# Side-chain swaps in an antibody Fv against a helix-turn-helix protein

The binder, an antibody Fv, covered a mostly helical surface on a helix-turn-helix domain-containing protein from Gammaproteobacteria. Leucines and alanines formed a nonpolar patch there, bordered by basic and polar side chains and a short loop.

Target sequence: MNVRESSLIAYDTLKTADLGRQEKQVLAGVALLIRTGQHTDGWVSRRQIAQLTGLETSTVAARTNSLIAAHRLVESEELTPCPVTGRNVHKVGLPASGGRAAA

Starting Fv: VH: QVQLVQSGAEVKKPGSSVKVSCKASGGTFNDYAIGWVRQAPGQGLEWVGSVSVSSGKTNYARKFQGRVTITADKSSNIAYMELTSLRFEDTAVYYCARDLLFNKKGDVRQGAQILQVWGQGTTVTVSS VL: QSALTQPPSASGSPGQSVTISCTGTYNNSEPLDYASWYQQHAGKVPKLMIFEDVIRPSGVPDRFSGSKSGNTASLTVSGLQAEDEADYYCSSYDDKLGESVFGGGTKLTVL

Predicted complex (target, then binder):
């Protein structure tokens, strides 16, 4: 179990007033996948997000990139298997309260 | 495409018990939570409780604690809700529903259920 | 009584937007937990329209949108159509009781 789950539960940092609608949907989807245990060490795939939100895969890719640039999501350094496709991908997660996003 | 098929209508006397079944077809309950929601005539939706199919863990609304038992049988893809000591105000349509997300840990997750696939409902009438 | 308060009715003409509110009443010091919205046509089973405040399930038209601010979740139906006439229920988590709860429901009438 990692800090990302603890940070989400104990800390309501997912303020979204400044985000577009689809960015809100992506961010909410990541939060749900994490708090329901559908993640590996706080990481979820873009394909999991697309299945959950109903957004096109290309849309999820664009919105996750925007959210990463805005420091609302972080991207994994490692490639690990996507649970939907089986392919090795970079995954995304929520910023941890202890500052462990990059390393 | 999963469908939930519930047992037929029941007429019961006050003080008796009812057990409603809910069977998945075209899919599975495994690794999901099943919720039960009731609706009295002309009234709104009321959450009764839930069960995690993999672990058997339950969560019951306090209003029903002590009178309701919710179970699930993984091998048959059937969930059950039993309500005892029936009262006239228990007259309602009882729905089962499958939560949106897998629950691979088998824990009842924090937060409200998100109920996507609904059974057709079972009418329970409590009448003397 | 429910911990979630909805107006008992709402109405609009075709093409208009209508917003239905859902306000928590038990815990004024904490924000409302993640909300879901269900549509129920007369005589039919409920249908999930919005979950996690803002997400639409596959197959739900994008004219349905959800939002949340503080202790209030909202469902907005834009471009109102006759088939949107139904009862709408919010659902959230009552952390005092540790259980899922529904609001009392809102009957939406299309004029």
């Amino acid at each position: 179990m990692n800090v990302r789950e603890s940070s989400l539960i104990a800390y309501d940092t997912l303020k979204t007033a400044d985000l577009g609608r689809q960015e809100k949907q992506v961010l909410a989807g990541v939060a749900l996948l994490i708090r329901t245990g559908q993640h590996t060490d706080g990481w979820v795939s873009r394909r999991q997000i697309a299945q959950l939100t109903g957004l096109e895969t290309s849309t999820v890719a664009a919105r996750t990139n925007s959210l990463i640039a805005a420091h609302r999501l972080v991207e994994s350094e490692e490639l690990t298997p996507c649970p939907v496709t089986g392919r090795n991908v970079h995954k995304v997660g929520l910023p941890a309260s202890g500052g462990r996003a990059a390393a | 495409q999963v469908q939930l098929v519930q047992s037929g209508a029941e007429v019961k006397k006050p003080g008796s018990s009812v057990k409603v079944s809910c069977k998945a077809s075209g899919g599975t309950f495994n690794d999901y939570a099943i919720g039960w929601v009731r609706q009295a005539p002309g009234q709104g939706l009321e959450w009764v409780g839930s069960v995690s199919v993999s672990s058997g863990k339950t969560n019951y609304a306090r209003k029903f604690q002590g009178r309701v038992t919710i179970t699930a049988d993984k091998s048959s893809n059937i969930a059950y809700m039993e309500l005892t000591s029936l009262r006239f105000e228990d007259t309602a349509v009882y729905y089962c529903a499958r939560d949106l997300l897998f629950n691979k840990k088998g824990d009842v997750r924090q937060g409200a259920q998100i109920l996507q696939v609904w059974g057709q409902g079972t009418t329970v009438t409590v009448s003397s | 009584q429910s911990a979630l308060t909805q107006p008992p009715s709402a109405s609009g003409s075709p093409g208009q937007s209508v917003t239905i509110s859902c306000t928590g009443t038990y815990n004024n010091s904490e924000p409302l937990d993640y909300a879901s919205w269900y549509q129920q046509h007369a005589g039919k089973v409920p249908k999930l329209m919005i979950f996690e405040d803002v997400i639409r399930p596959s197959g739900v038209p994008d004219r349905f949108s959800g939002s949340k601010s503080g202790n209030t979740a909202s469902l907005t139906v834009s471009g109102l159509q006759a088939e949107d006439e139904a009862d709408y229920y919010c659902s959230s988590y009552d952390d005092k009781l540790g259980e899922s709860v529904f609001g009392g429901g809102t009957k939406l009438t299309v004029l």

All structures and effects on binding were predicted computationally, not measured. Residues are numbered sequentially along each chain, not by an antibody scheme.

## Heavy-chain I114L and light-chain P31Y/F51Y

Heavy-chain I114 in CDR-H3 rested on target L32, light-chain framework residue F51 on target L32 and L52, and light-chain P31 grazed target D12. The three swaps sharply reduced predicted affinity, so the starting Fv remained the current lead. The mutant could not be placed reliably, perhaps because packing around target L32 was sensitive to shape or an added hydroxyl.

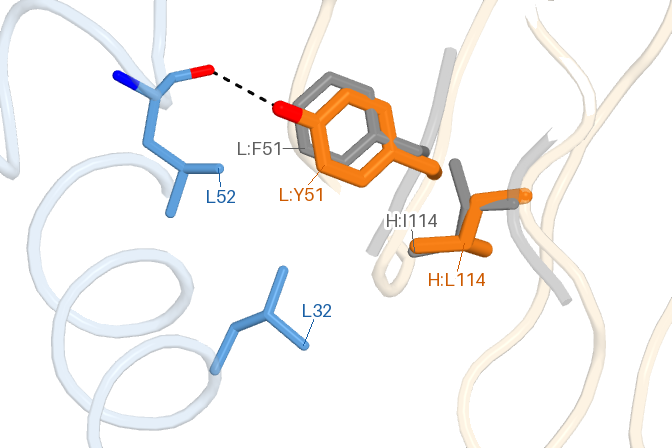
Light-chain F51Y and heavy-chain I114L, with old side chains gray, new ones orange, and target L32 and L52 blue. The close-ups each come from a single predicted structure, whose polar contacts are dashed; the text goes by what most predictions agree on, which may be fewer bonds.

## Heavy-chain F102P/K104G/Q110V

In CDR-H3, F102 and Q110 made backbone hydrogen bonds to target Q38 and R35 respectively, while K104 had no lasting contact. Compared with the current lead, F102P/K104G/Q110V was predicted to enhance affinity, and was carried forward. P102 kept its bond, G104 brushed target T36 and Q38, and V110 lost contact. Proline's rigidity and glycine's freedom may have suited the loop's shape, though no swap was isolated.

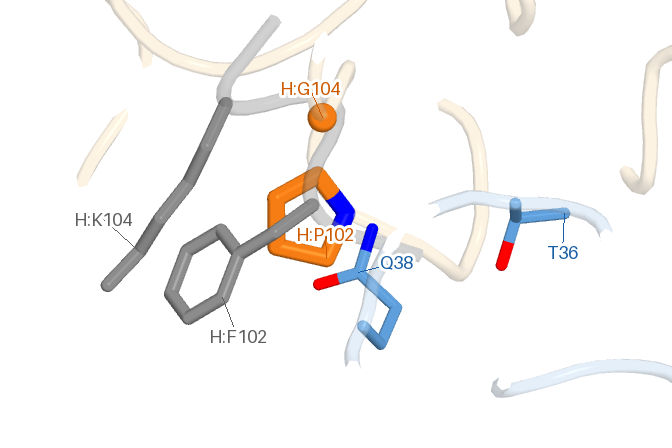
Heavy-chain F102P/K104G beside target T36 and Q38.

## Heavy-chain L101H

L101 in CDR-H3 lay against target L32 and T36. Modelled in the complex, L101H was seemingly a weaker binder, and was dropped. The Fv shifted, and histidine met target L52 instead. A polar ring probably suited this nonpolar patch less than leucine did.

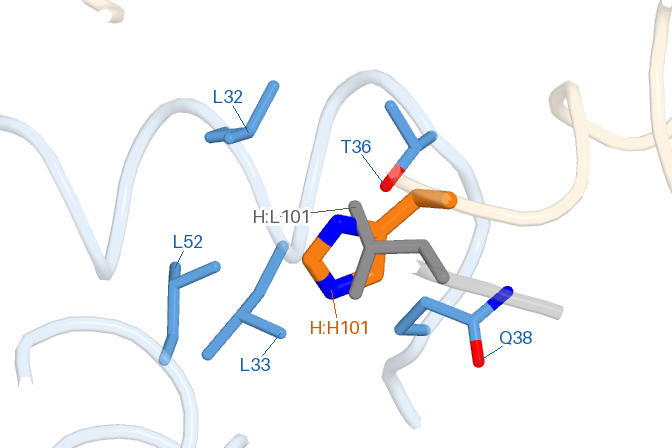
Heavy-chain L101H among target L32, L33, T36, Q38 and L52.

## Light-chain Y34R/E52L

Y34 in CDR-L1 touched target Y11 and R35. E52 in CDR-L2 lay on target A28 and L32 and formed a salt bridge with R35. With Y34R/E52L, predicted binding went down steeply, and the pair was discarded. No dependable bound structure emerged. Removing an acid and adding a base near target R35 plausibly turned attraction into repulsion.

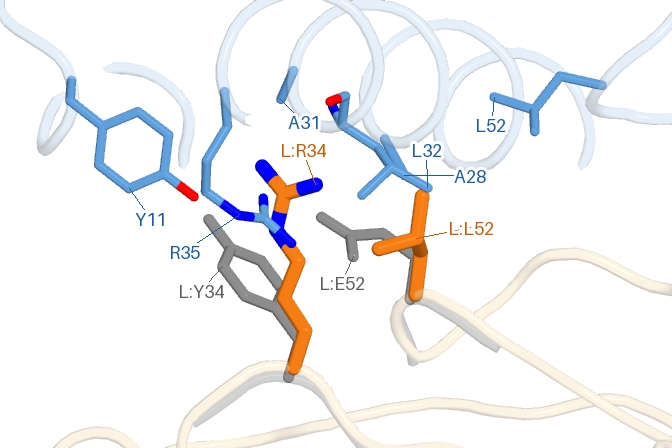
Light-chain Y34R/E52L overlaid on the earlier pose, near target Y11, A28, L32 and R35.

## Heavy-chain K105T and light-chain G98K

Neither K105 in CDR-H3 nor G98 in CDR-L3 touched the target consistently. Predicted affinity improved, and this mutant became the current lead. T105 grazed target G37 and H39, while light-chain K98 made no lasting contact. The Fv moved, and heavy-chain G104 gained a backbone-to-backbone hydrogen bond with target T36, a possible source of the gain.

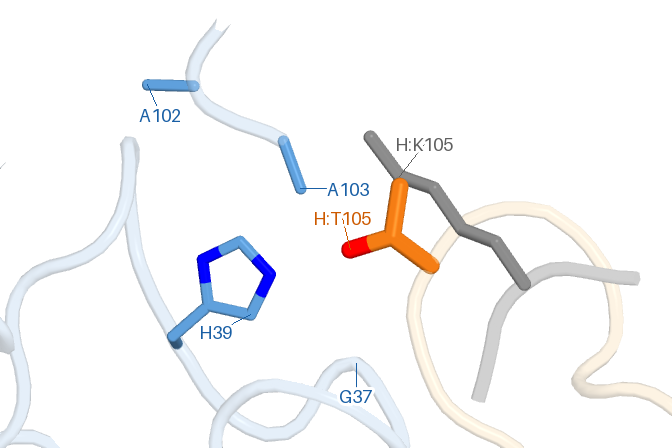
Heavy-chain K105T near target G37 and H39.

## Heavy-chain L101Y

L101 now nestled against target L32, T36 and L52. When introduced into the current lead, L101Y severely impaired predicted binding, and was rejected. The mutant's placement was uncertain. As with histidine, a flat, polar ring may have fitted poorly between the target's leucines.

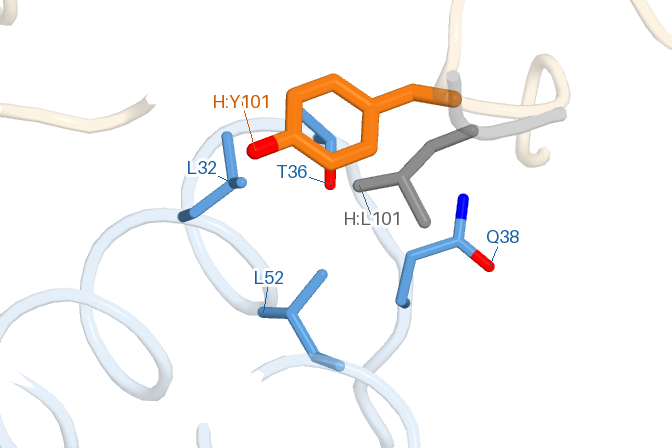
Heavy-chain L101Y overlaid on the earlier pose, with target L32, T36, Q38 and L52.

## Light-chain E52Q/I55Y

E52 held the salt bridge to target R35, and its CDR-L2 neighbour I55 sat on target A28 and T53. E52Q/I55Y greatly reduced computed affinity and was not kept. No binding mode was clear. Lost charge, crowding of the target helix by tyrosine, or both could have been responsible.

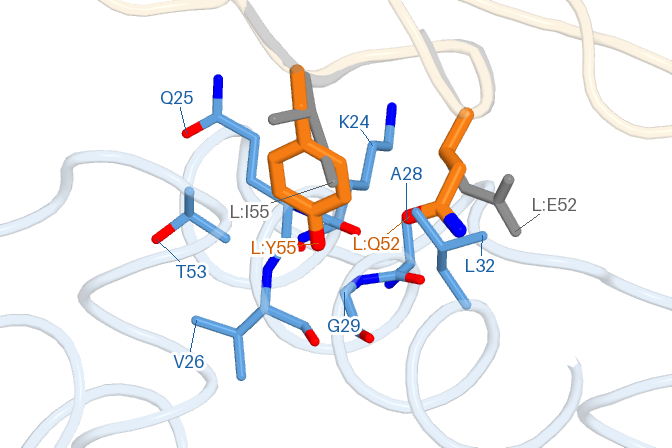
Light-chain E52Q/I55Y overlaid on the earlier pose, near target Q25, A28, L32 and T53.

## Heavy-chain T105K

T105, which skimmed target G37 and H39, was returned to lysine. T105K was predicted to preserve affinity, and the current lead kept threonine. Lysine brushed only G37. This suggested that the earlier paired gain did not need threonine, although no contact of light-chain K98 explained it either.

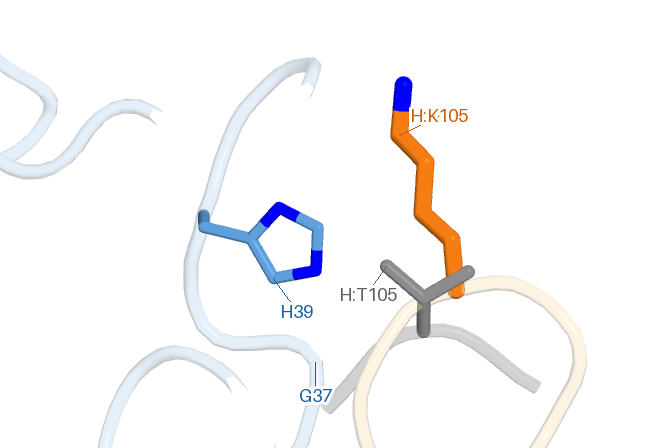
Heavy-chain T105K beside target G37 and H39.

## Heavy-chain T105R and light-chain I55P

Heavy-chain T105 lay at the fringe by target G37 and H39, whereas light-chain I55 pressed on target A28 and T53. The modelled mutant was seemingly a far weaker binder and was set aside. It found no convincing position on the target. Since heavy-chain 105 tolerated lysine, the likelier cause was proline, which could have distorted CDR-L2.

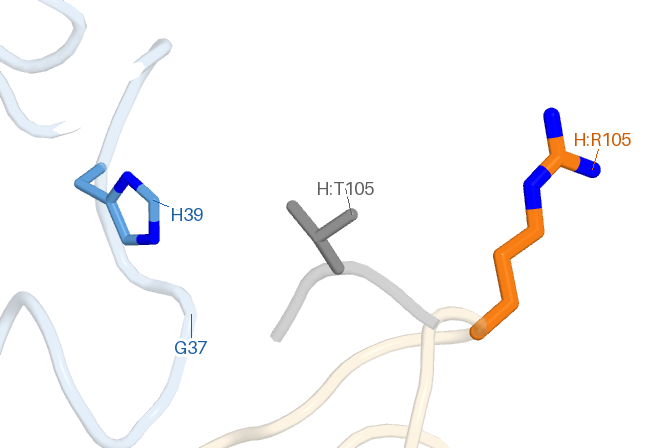
Heavy-chain T105R overlaid on the earlier pose, with target G37 and H39.

## Heavy-chain V108L

V108 in CDR-H3 leaned on target T36. With V108L, predicted binding stayed about level, and valine was retained. Leucine made no lasting contact. As the Fv shifted, target T36 lost its bond to heavy-chain G104 but met heavy-chain R109, perhaps an even trade.

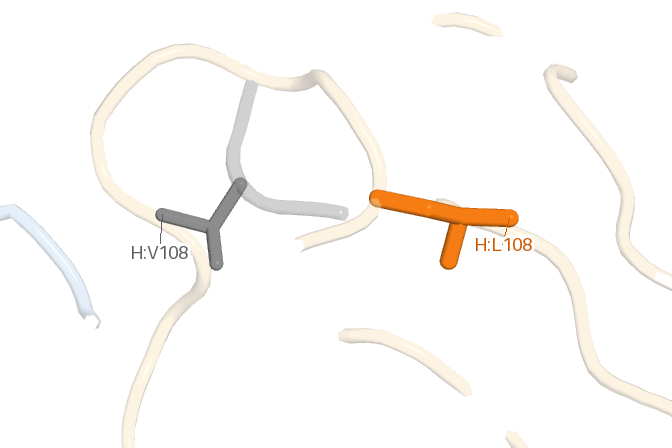
Heavy-chain V108L, with the old binder overlaid on the new pose and no target residue close enough to draw.

## Heavy-chain A112S

A112 in CDR-H3 only just reached target R35. Predicted affinity for A112S was essentially unaltered, and the current lead stood. Serine touched R35 just as lightly, so its hydroxyl apparently added little.

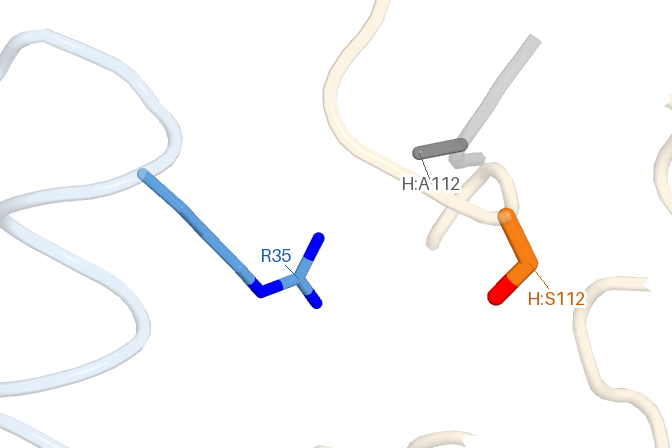
Heavy-chain A112S beside target R35.

## Heavy-chain T105S

T105 made glancing contact with target G37 and H39. Introducing T105S had no appreciable effect on modelled binding, and it was not adopted. Serine still grazed G37, suggesting that threonine's methyl group was dispensable.

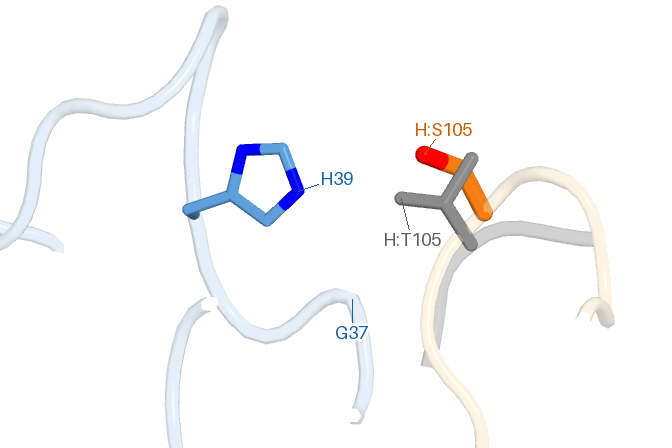
Heavy-chain T105S near target G37 and H39.

## Heavy-chain V108N

V108 offered target T36 a small nonpolar surface. V108N was roughly neutral for predicted affinity, so valine stayed. The Fv shifted and asparagine found no steady partner. Like the leucine result, this implied that valine's contact mattered little.

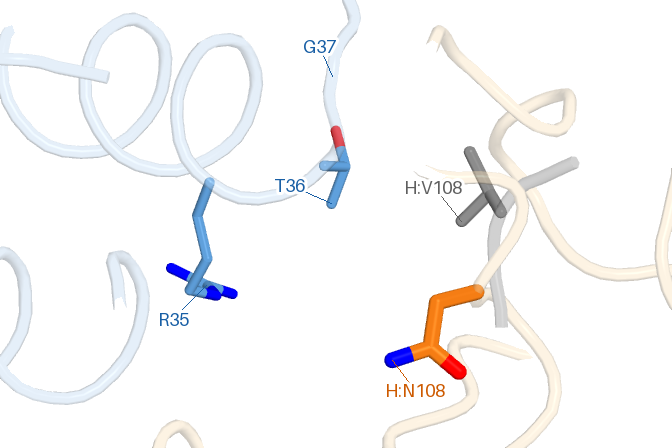
Heavy-chain V108N with target R35, T36 and G37.

## Light-chain Y34Q

Y34 lay against target R35. Compared with the current lead, Y34Q was expected to preserve affinity, and was not carried forward. Glutamine met target L8 in a shifted complex. The ring thus seemed optional, pointing to the added arginine or the lost glutamate as the problem in light-chain Y34R/E52L.

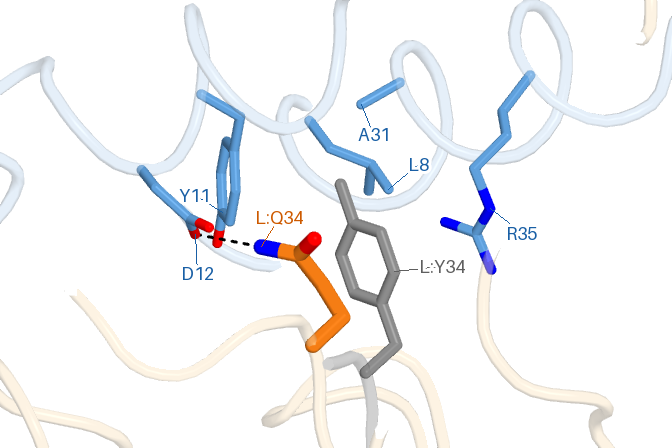
Light-chain Y34Q among target L8, Y11, D12, A31 and R35.

## Heavy-chain P102T

P102 made a backbone hydrogen bond to target Q38. In the model, P102T appeared to bind more weakly, so proline stayed. Threonine kept that bond and added another to Q38, so the contacts did not explain the loss. Proline may have helped by restraining the loop.

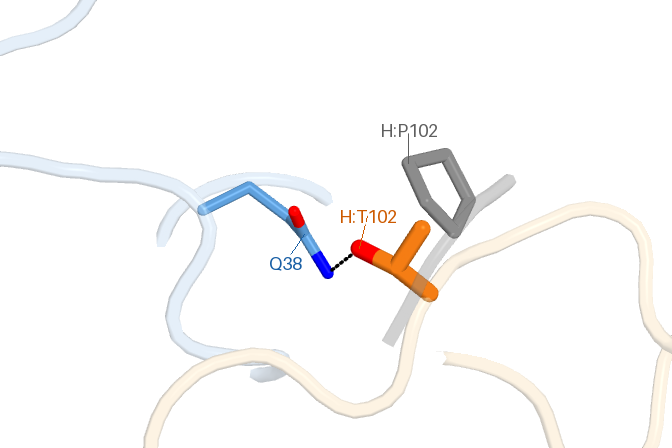
Heavy-chain P102T beside target Q38.

## Heavy-chain L101R/G104L/V108F

L101 touched target L32, T36 and L52, while G104 bonded to the backbone of T36 and V108 leaned on the same residue. Predicted binding fell steeply with these swaps, and none was kept. In the shifted complex, R101 still touched target L32 but lay near the positive R35. L104 and F108 lost contact, and heavy-chain P102 lost its bond to target Q38. Charge repulsion and a reshaped loop may both have contributed.

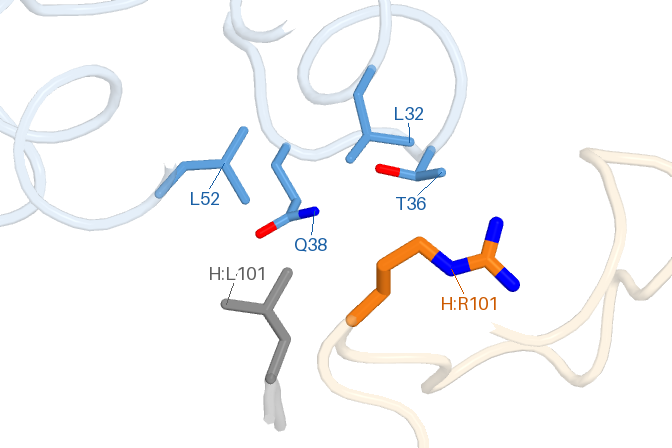
Heavy-chain L101R among target L32, T36, Q38 and L52.

## Heavy-chain S52L

S52 in CDR-H2 had no consistent contact with the target. Predicted affinity improved with S52L, which became the current lead. Leucine made no steady contact either, but the Fv shifted and heavy-chain T105 settled against target T36. The benefit was probably indirect, perhaps through the positioning of CDR-H3.

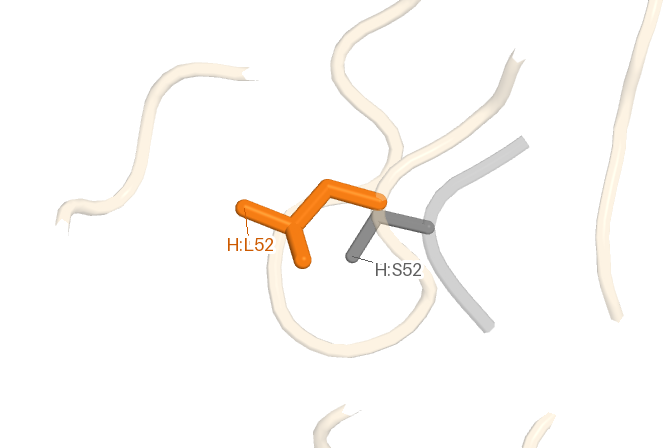
Heavy-chain S52L, with no target residue close enough to draw.

## Heavy-chain S52L/F102P/K104G/K105T/Q110V and light-chain G98K

The best design overall combined these swaps. It was predicted to bind far better than the starting Fv, and its interface was modelled with confidence.

Final Fv: VH: QVQLVQSGAEVKKPGSSVKVSCKASGGTFNDYAIGWVRQAPGQGLEWVGSVLVSSGKTNYARKFQGRVTITADKSSNIAYMELTSLRFEDTAVYYCARDLLPNGTGDVRVGAQILQVWGQGTTVTVSS VL: QSALTQPPSASGSPGQSVTISCTGTYNNSEPLDYASWYQQHAGKVPKLMIFEDVIRPSGVPDRFSGSKSGNTASLTVSGLQAEDEADYYCSSYDDKLKESVFGGGTKLTVL

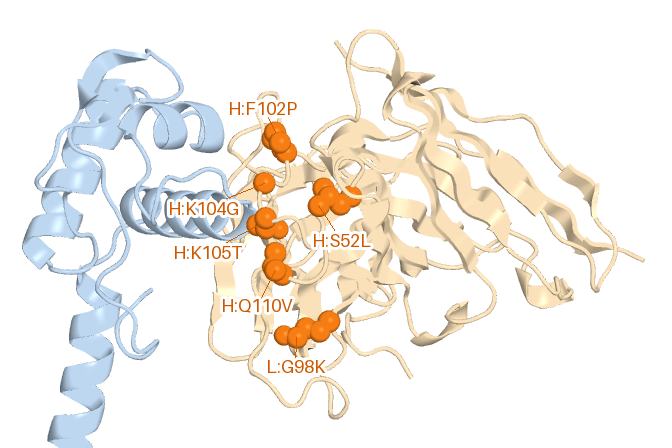
The final complex, with the target pale blue, the binder pale orange and side chains that differ from the start as orange spheres.

## What the predictions favored

The predictions favored nonpolar cover for target L32 and L52, supplied by heavy-chain L101 and I114 and light-chain F51. Alongside, light-chain E52 offered an acid to target R35, and light-chain I55 an aliphatic side chain to target A28 and T53. The evidence was firmest for leucine at heavy-chain 101, since the others were changed only in combination.

At target T36 and Q38, the preferred CDR-H3 made backbone hydrogen bonds, with proline at heavy-chain 102 and glycine at 104. Leucine was preferred to serine at heavy-chain 52, despite its lack of direct contact. Heavy-chain 105, 108 and 112 and light-chain 34 tolerated the single swaps tried.

The models argued against polar rings at heavy-chain 101. Less directly, they also argued against new positive charge near target R35, loss of its acidic partner, and tyrosine or proline at light-chain 55.